Side-chain swaps in a minibinder against a DUF4440 protein

This site on a DUF4440 domain-containing protein from Panagrolaimus poses a problem of mixed chemistry. Its strands expose aliphatic and aromatic side chains among polar and charged groups, so a binder must cover greasy surface while compensating any polar group it strips of water.

Target sequence: MKYFVAKDAKGLTSLYHPDAVLIHQGKWCVYGTDEILKKNEEIVNMTWDFDLEEVSTEGTGDGKFVIHKSNFTGKSDPNKKGWFAQIYMKGDDGKFLIVHDIFNM

Starting binder, 90 residues: MRVIKLKVSEDLTVVIQILGNSVSLLLIKYGGYQFSSDKELYLGDGKIYLDKEELLKKLKENFKNNPDYDELIEIFSKGIDAAIEEVKKL

Here is the predicted structure of the unmutated complex.
């Protein structure tokens, strides 16, 4: 949320691995941080008035991946709803970056 | 993670992302049409493979009402075939 309030697309994109994919299911998909930055510039400038509901956050047994899934619903319009799923991968420095990000709304 | 990026033609790029034994396929056509597989993500010790029949079914459904349907199916089917051949090399 803080990157959306600050409209900080570069900060948001810094959470992504250089080989990450970002997928708007059934609409568009992009690969790599240059293209993800272009999409995040559009996304952070949208009006974000949504409630988030975590569905799950689960690490793999090897500790290398975390899978986070959430639903979102418009605060002013409950028919405006969707979901996202993100896979984080642990780098050699112990930090997790998003490698796969898919959403639908 | 392994990523394979193929430029199949001047206006079609195939991206294959492999996470554990989960495979995601992105087909990116210049001019704004795009297709991705949306398989459930499995991170474990399975066989890495793409199901051509399932991918073609999803592709046809994705573009069923598009006036350029025949062209898009032909172009993206070549991308699917290329991706399957690359995955077989793994």
């Amino acid at each position: 949320m803080k990157y959306f309030v600050a409209k900080d697309a570069k900060g948001l994109t810094s959470l992504y691995h250089p080989d990450a994919v970002l997928i708007h299911q059934g609409k568009w998909c992009v690969y790599g941080t240059d293209e993800i930055l272009k999409k995040n510039e559009e996304i952070v400038n949208m009006t974000w008035d949504f409630d988030l509901e975590e569905v799950s956050t689960e690490g793999t047994g090897d500790g290398k991946f975390v899978i986070h899934k959430s639903n979102f619903t418009g605060k002013s319009d409950p028919n405006k709803k969707g979901w996202f799923a993100q896979i984080y991968m642990k780098g050699d420095d112990g930090k997790f970056l998003i490698v796969h990000d898919i959403f639908n709304m | 993670m392994r990523v394979i990026k193929l430029k199949v033609s001047e206006d079609l790029t195939v991206v294959i992302q492999i996470l554990g034994n989960s495979v995601s396929l992105l087909l990116i056509k210049y001019g704004g049409y795009q297709f991705s597989s949306d398989k459930e993500l499995y991170l474990g010790d399975g066989k890495i493979y793409l199901d051509k029949e399932e991918l073609l079914k999803k592709l046809k459904e994705n573009f069923k009402n598009n006036p350029d349907y025949d062209e898009l199916i032909e172009i993206f089917s070549k991308g699917i075939d290329a991706a399957i051949e690359e995955v077989k090399k793994l």

Nothing here is measured; all structures and effects on binding are model predictions. Each variant is built on the working design, the best so far, and every swap is in the binder.

The first variant combines Gln17Glu, Leu19Met and Glu40Tyr. On binder strand 2, Gln17 touches target Val21 and hydrogen-bonds to His100 and the Val99 backbone, while Leu19 covers target Ile87 and Val99. Loop residue Glu40 grazes target Lys69. Predicted binding is greatly weakened, and no reliable complex emerges. Glutamate lacks glutamine's hydrogen-bond donor, which may contribute.

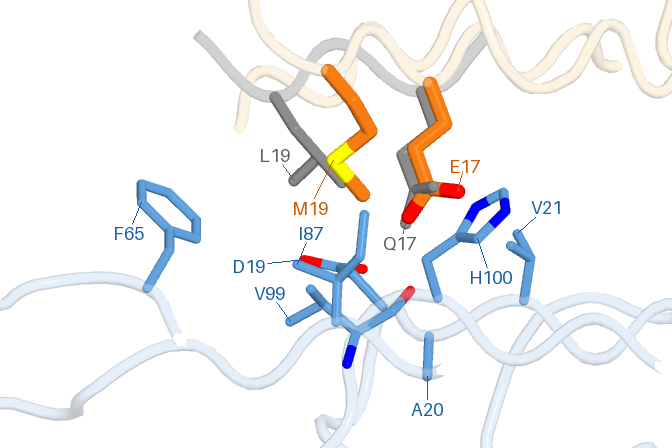
Gln17Glu and Leu19Met near target Val21, Ile87, Val99 and His100, with old side chains gray, new ones orange and target residues blue. Dashes in these pictures mark polar contacts in a single prediction; the text follows the consensus of the predictions, so the two can differ.

Leu26Arg and Leu27Phe alter strand 3, where Leu26 rests on target Val21 and Cys29, and Leu27 brushes that cysteine. Leu41Ile alters a loop contact with target Ile87 and His100. With these introduced, computed affinity falls sharply. The binder's placement is uncertain, possibly because a charge meets nonpolar surface.

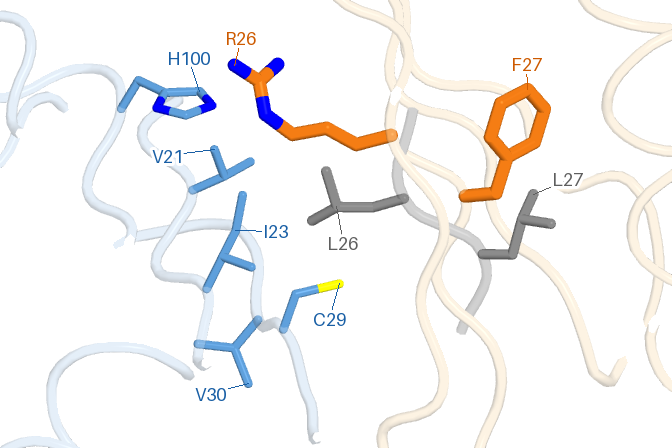
Leu26Arg and Leu27Phe near target Val21, Ile23 and Cys29.

Leu43Met changes a loop residue lying against target Thr60, Phe65 and Ile67, and Asn62Tyr a helix residue skimming target Gly26. Their predicted effect on binding is essentially nothing, and neither is kept. Methionine, also flexible and nonpolar, preserves the leucine's contacts. Binder Tyr62 meets target Gly26 and hydrogen-bonds to the Lys27 backbone, without evident benefit.

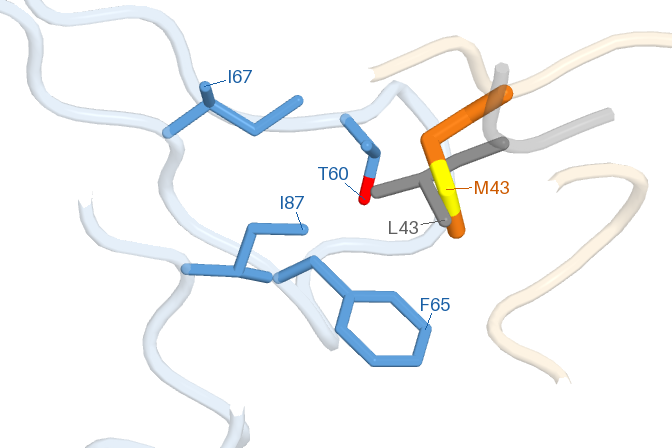
Leu43Met near target Thr60, Phe65 and Ile67.

Consider Val3Met, Gln17Lys and Leu43Ile. Val3, on strand 1, contacts target Asp19 and Tyr31; Gln17 bonds to target Val99 and His100; Leu43 covers the patch around target Phe65. Modelled affinity is greatly lowered, with no dependable arrangement. Lysine cannot accept a hydrogen bond as glutamine can, one possible cause.

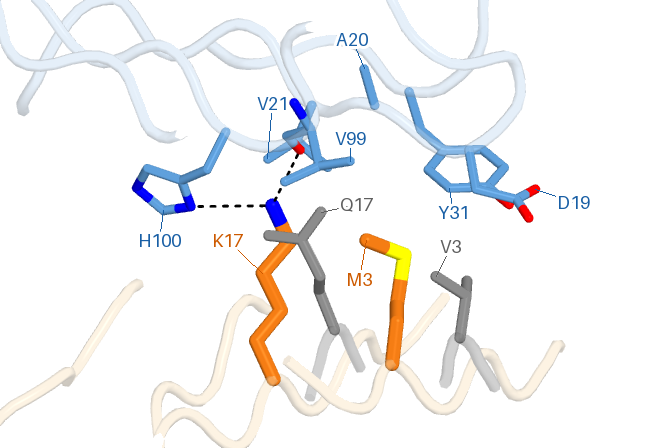
Gln17Lys and Val3Met near target Asp19, Tyr31, Val99 and His100.

Met1Asp replaces the terminal residue nestled against target His17, Met89 and Val99, and Ser36Leu a strand 4 residue facing target Ile23 and Cys29. Following these swaps, the complex shows severely impaired predicted binding and no settled geometry. Aspartate may suit the largely nonpolar patch poorly, or leucine may crowd the serine's space.

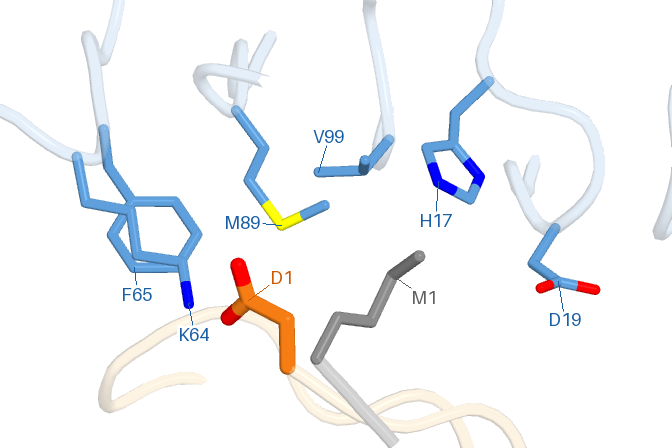
Met1Asp, laid onto the earlier design's pose, near target His17, Met89 and Val99.

Leu6Ile changes a strand 1 residue with no lasting target contact, while Leu43Ile changes the partner of target Thr60, Phe65 and Ile67. Under this pair, expected affinity holds steady, and the working design stands. Neither isoleucine consistently reaches the target, while binder Leu19 gains target His100. The Leu43 contacts therefore seem dispensable.

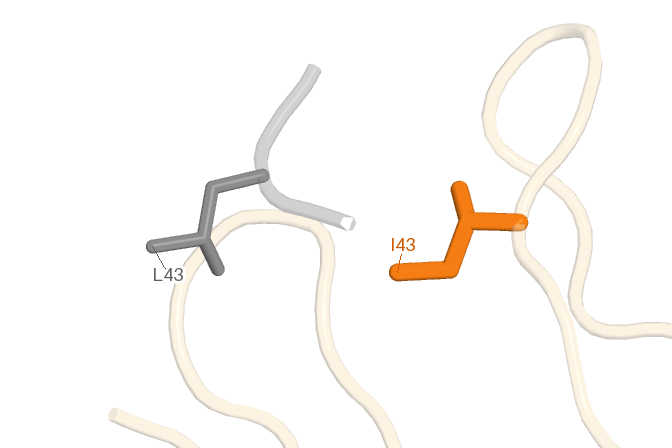
Leu43Ile, with the old binder laid onto the new pose and no target residue near enough to draw.

Leu27Arg, at the residue brushing target Cys29, is next paired with Leu43Ile at the target's Phe65 patch. Predicted binding improves, and this becomes the working design. Arg27 lies against target Cys29, hydrogen-bonds to its backbone and forms a salt bridge with target Glu35, while Ile43 retains only Phe65 of that patch. Binder Leu25 settles onto target Val21, Ile23 and Cys29 as binder Leu26 withdraws, and binder Gln34 leaves target Trp28. Arginine's long stem and charged tip plausibly suit a strand with an acid nearby, although that swap is not tested alone.

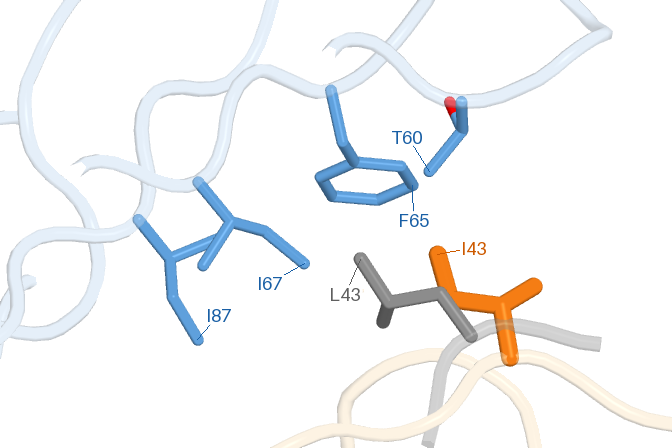
Leu43Ile near target Thr60, Phe65 and Ile67.

Leu25Tyr enlarges the residue now on target Val21, Ile23 and Cys29, and Leu41Glu puts a charge on the one touching target Ile87. With both introduced, computed affinity falls steeply. Tyr25 keeps the same partners, but Glu41 disengages. Binder Glu40 and Tyr42 gain contacts, yet hydrogen bonds from Arg27 to target Cys29 and from Asp38 to target Gln25 vanish, as does Ile43's contact. Added bulk or charge may be rearranging the interface.

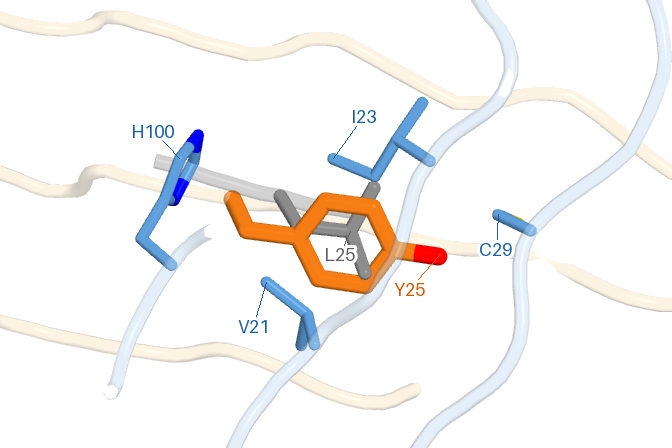
Leu25Tyr near target Val21, Ile23 and Cys29.

Val3Ile, Ser24Glu and Leu25Ile respectively alter contacts with target Asp19 and Tyr31, a glancing approach to target His100, and the cover over the target's Val21 patch. Their predicted effect is to reduce binding greatly, leaving no trustworthy structure. The new charge or the altered branching could be responsible.

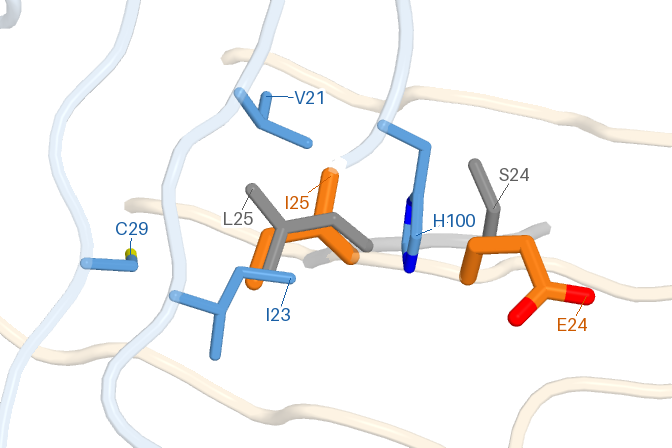
Leu25Ile and Ser24Glu near target Val21, Ile23, Cys29 and His100.

Consider Gln17Leu, at the amide bonded to target Val99 and His100, with Gln34Arg, at a strand 4 contact with target Cys29. Modelled affinity is lowered drastically, and the binder cannot be placed reliably. Leucine's side chain forms no hydrogen bonds, a likely cost, though the arginine may also matter.

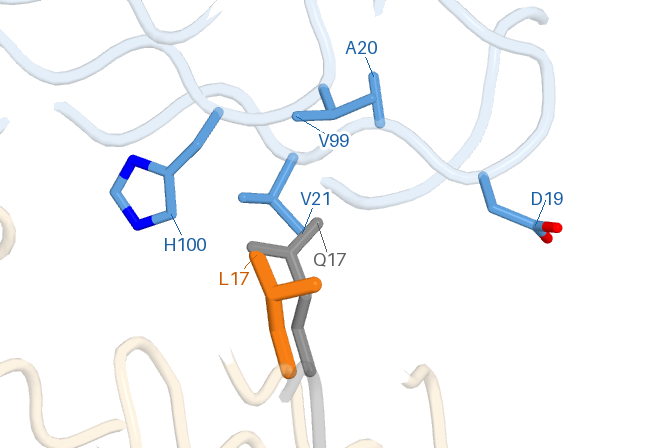
Gln17Leu near target Val21, Val99 and His100.

Lys5Glu, Gln17Phe and Ile43Arg replace, respectively, a strand 1 contact with target Tyr31, the amide bonded to target Val99 and His100, and a contact with target Phe65. Following them, predicted binding is badly impaired and the geometry unresolved. Each swap changes chemical class, so any could contribute.

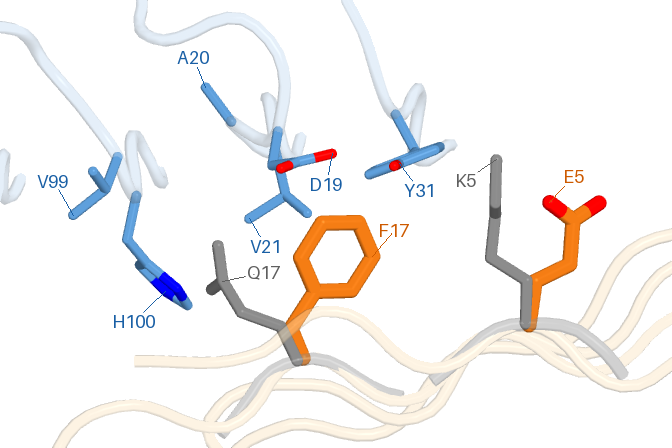
Gln17Phe and Lys5Glu, laid onto the earlier design's pose, near target Tyr31, Val99 and His100.

Gln17Arg changes that same amide, and Arg27Met the partner of target Cys29 and Glu35. Under these swaps, expected affinity goes down. Arg17 keeps the hydrogen bonds but leaves target Val21, and Met27 trades the arginine's interactions for target Tyr31. The binder shifts: its Val3 and Lys5 leave that tyrosine, and Lys5 pairs with target Asp19. Preserving the bonds at position 17 is apparently insufficient.

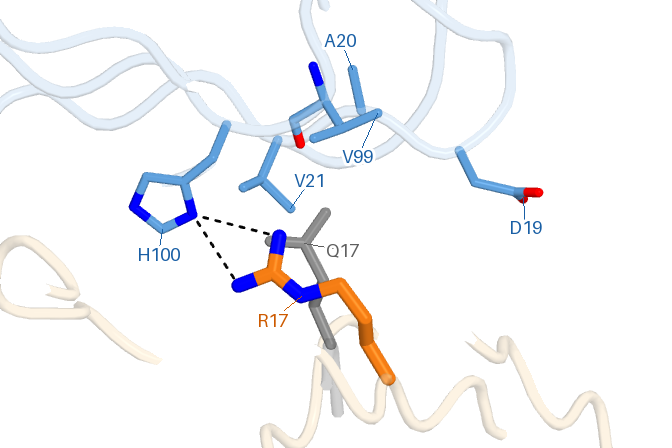
Gln17Arg near target Val21, Val99 and His100.

Gln17Asn shortens the amide reaching target Val99 and His100, Arg27Phe replaces the partner of target Cys29 and Glu35, and Gln34Lys alters another contact with that cysteine. Predicted binding is much weakened, without a credible docked structure. Asparagine may fall short, and phenylalanine cannot form a salt bridge.

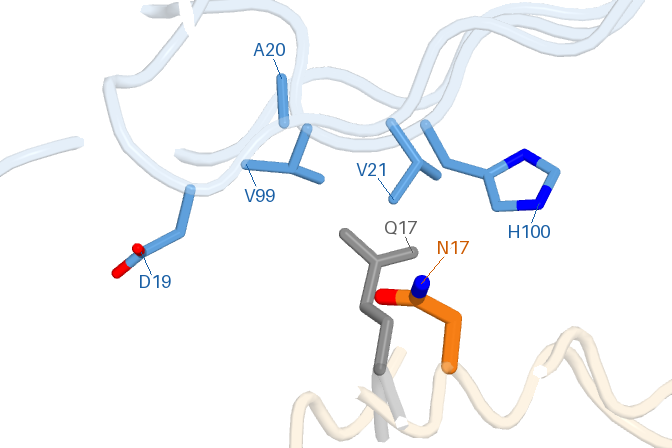
Gln17Asn near target Val21, Val99 and His100.

Leu25Asp and Arg27Asp place acids at the positions facing the target's Val21 patch and Glu35. With them introduced, computed affinity plunges, and no clear binding mode remains. Charge burial and repulsion from that glutamate are both plausible causes.

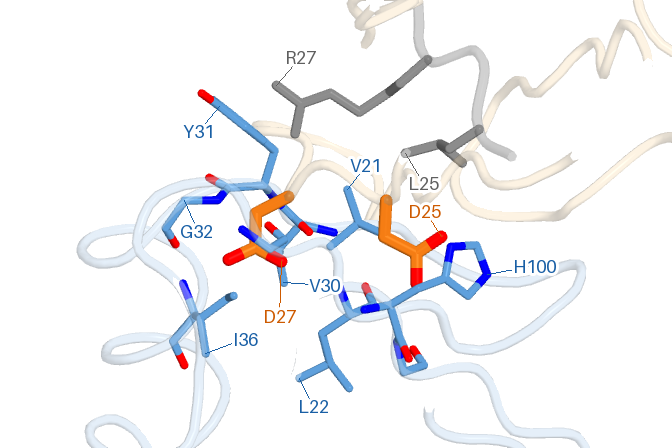
Arg27Asp and Leu25Asp, laid onto the earlier design's pose, near target Val21, Tyr31 and His100.

Val15Arg changes a strand 2 residue resting on target Tyr31, and Ser24Leu the serine just reaching target His100. Their modelled effect is to reduce binding greatly. Both new side chains lie against those same partners, while binder Met1 exchanges target Met89 for Asp19. These contacts do not explain so large a loss.

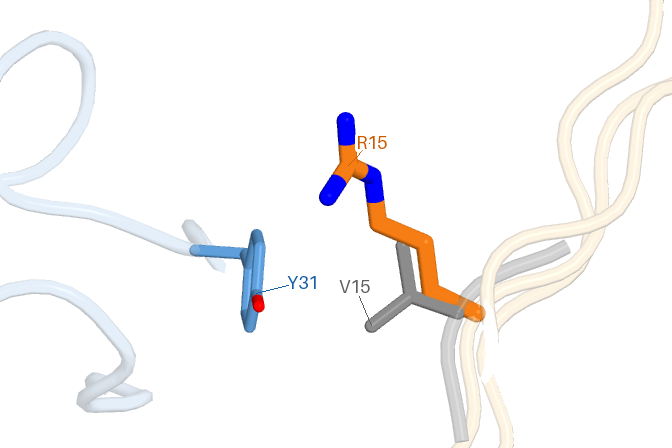
Val15Arg beside target Tyr31.

Consider Ser24Gly, Gln34Ile and Glu40Asp. Ser24 skims target His100, Gln34 touches target Cys29, and Glu40 now forms a salt bridge with target Lys69. Predicted affinity is lowered. Gly24 stays marginal, Ile34 and Asp40 disengage, and binder Arg27 loses its hydrogen bond to the target backbone. Aspartate may be too short for the bridge, though its share of the loss is unknown.

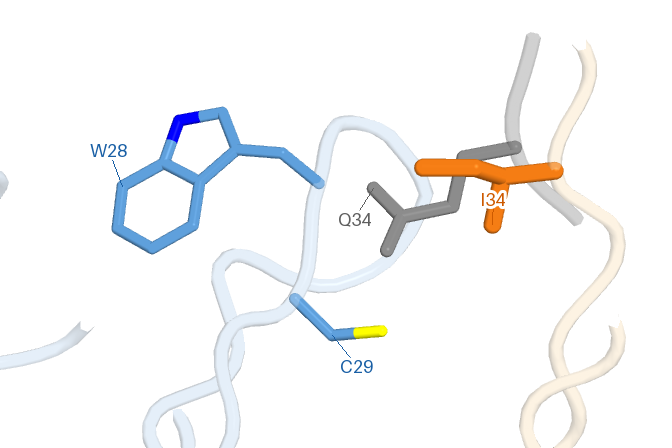
Gln34Ile near target Trp28 and Cys29.

Leu19Phe enlarges the residue on target Ile87, Val99 and His100. It comes with Lys29Thr, at a faint contact with target Glu35, and Asp38Asn, at a strand 4 residue that bonds to target Gln25 and touches Ile102. Following these swaps, computed binding is severely impaired and the placement doubtful. The aromatic ring may be too bulky, among other possibilities.

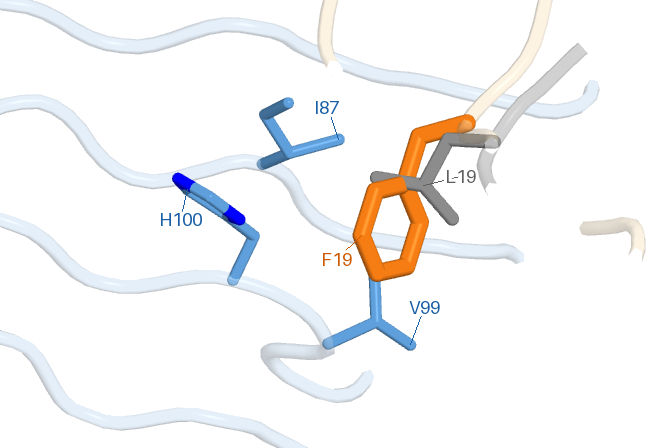
Leu19Phe near target Ile87, Val99 and His100.

Lys5Arg changes a contact with target Tyr31, Ser24Ala the light touch on target His100, and Tyr42Glu a loop residue with no persistent partner. Under these swaps, predicted affinity goes up, and all are kept. Their own contacts are unchanged, but binder Gln34 hydrogen-bonds to the target Cys29 backbone, Leu41 gains target Phe65, and Ile43 gains target Thr60. The benefit may be indirect and cannot be assigned to one swap.

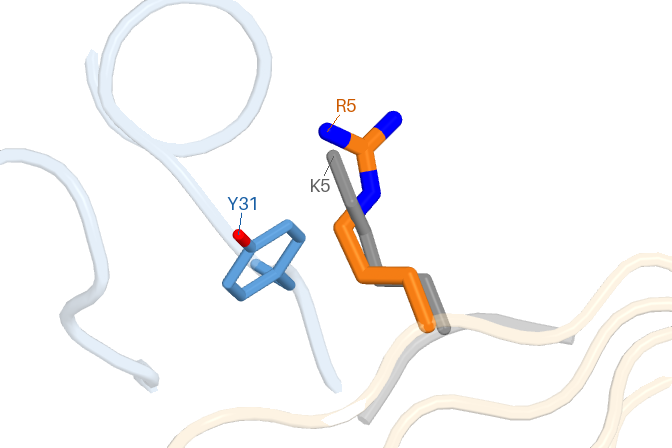
Lys5Arg beside target Tyr31.

This variant is the best overall. It carries Lys5Arg, Ser24Ala, Leu27Arg, Tyr42Glu and Leu43Ile, has a confidently modelled interface, and is predicted to bind far better than the start.

Final sequence: MRVIRLKVSEDLTVVIQILGNSVALLRIKYGGYQFSSDKELEIGDGKIYLDKEELLKKLKENFKNNPDYDELIEIFSKGIDAAIEEVKKL

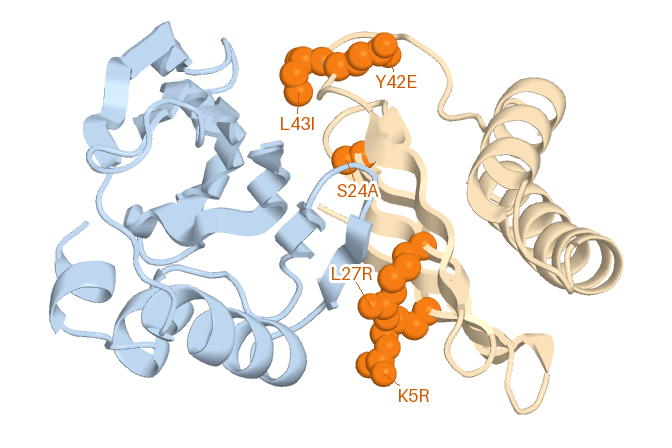
The final complex, with the target pale blue, the binder pale orange and side chains that differ from the start as orange spheres.

The predictions favor moderately sized nonpolar side chains over the target's strands: binder Leu25 on target Val21, Ile23 and Cys29; Leu19 on target Ile87, Val99 and His100; Leu41 on target Phe65, Ile67 and Ile87; and Met1 by target Met89 and Val99. Binder Val3, Arg5 and Val15 gather around target Tyr31. Among polar contacts, they favor Gln17 bonded to target His100 and the Val99 backbone, Arg27 spanning target Cys29 and Glu35, Gln34 on that cysteine's backbone, and Asp38 by target Gln25. Binder position 43 tolerates leucine, methionine or isoleucine, and position 24 serine or alanine. Although grouped swaps leave individual blame uncertain, the predictions argue against replacing the binder's Gln17 or Arg27, and against adding charge or aromatic bulk at its nonpolar contacts.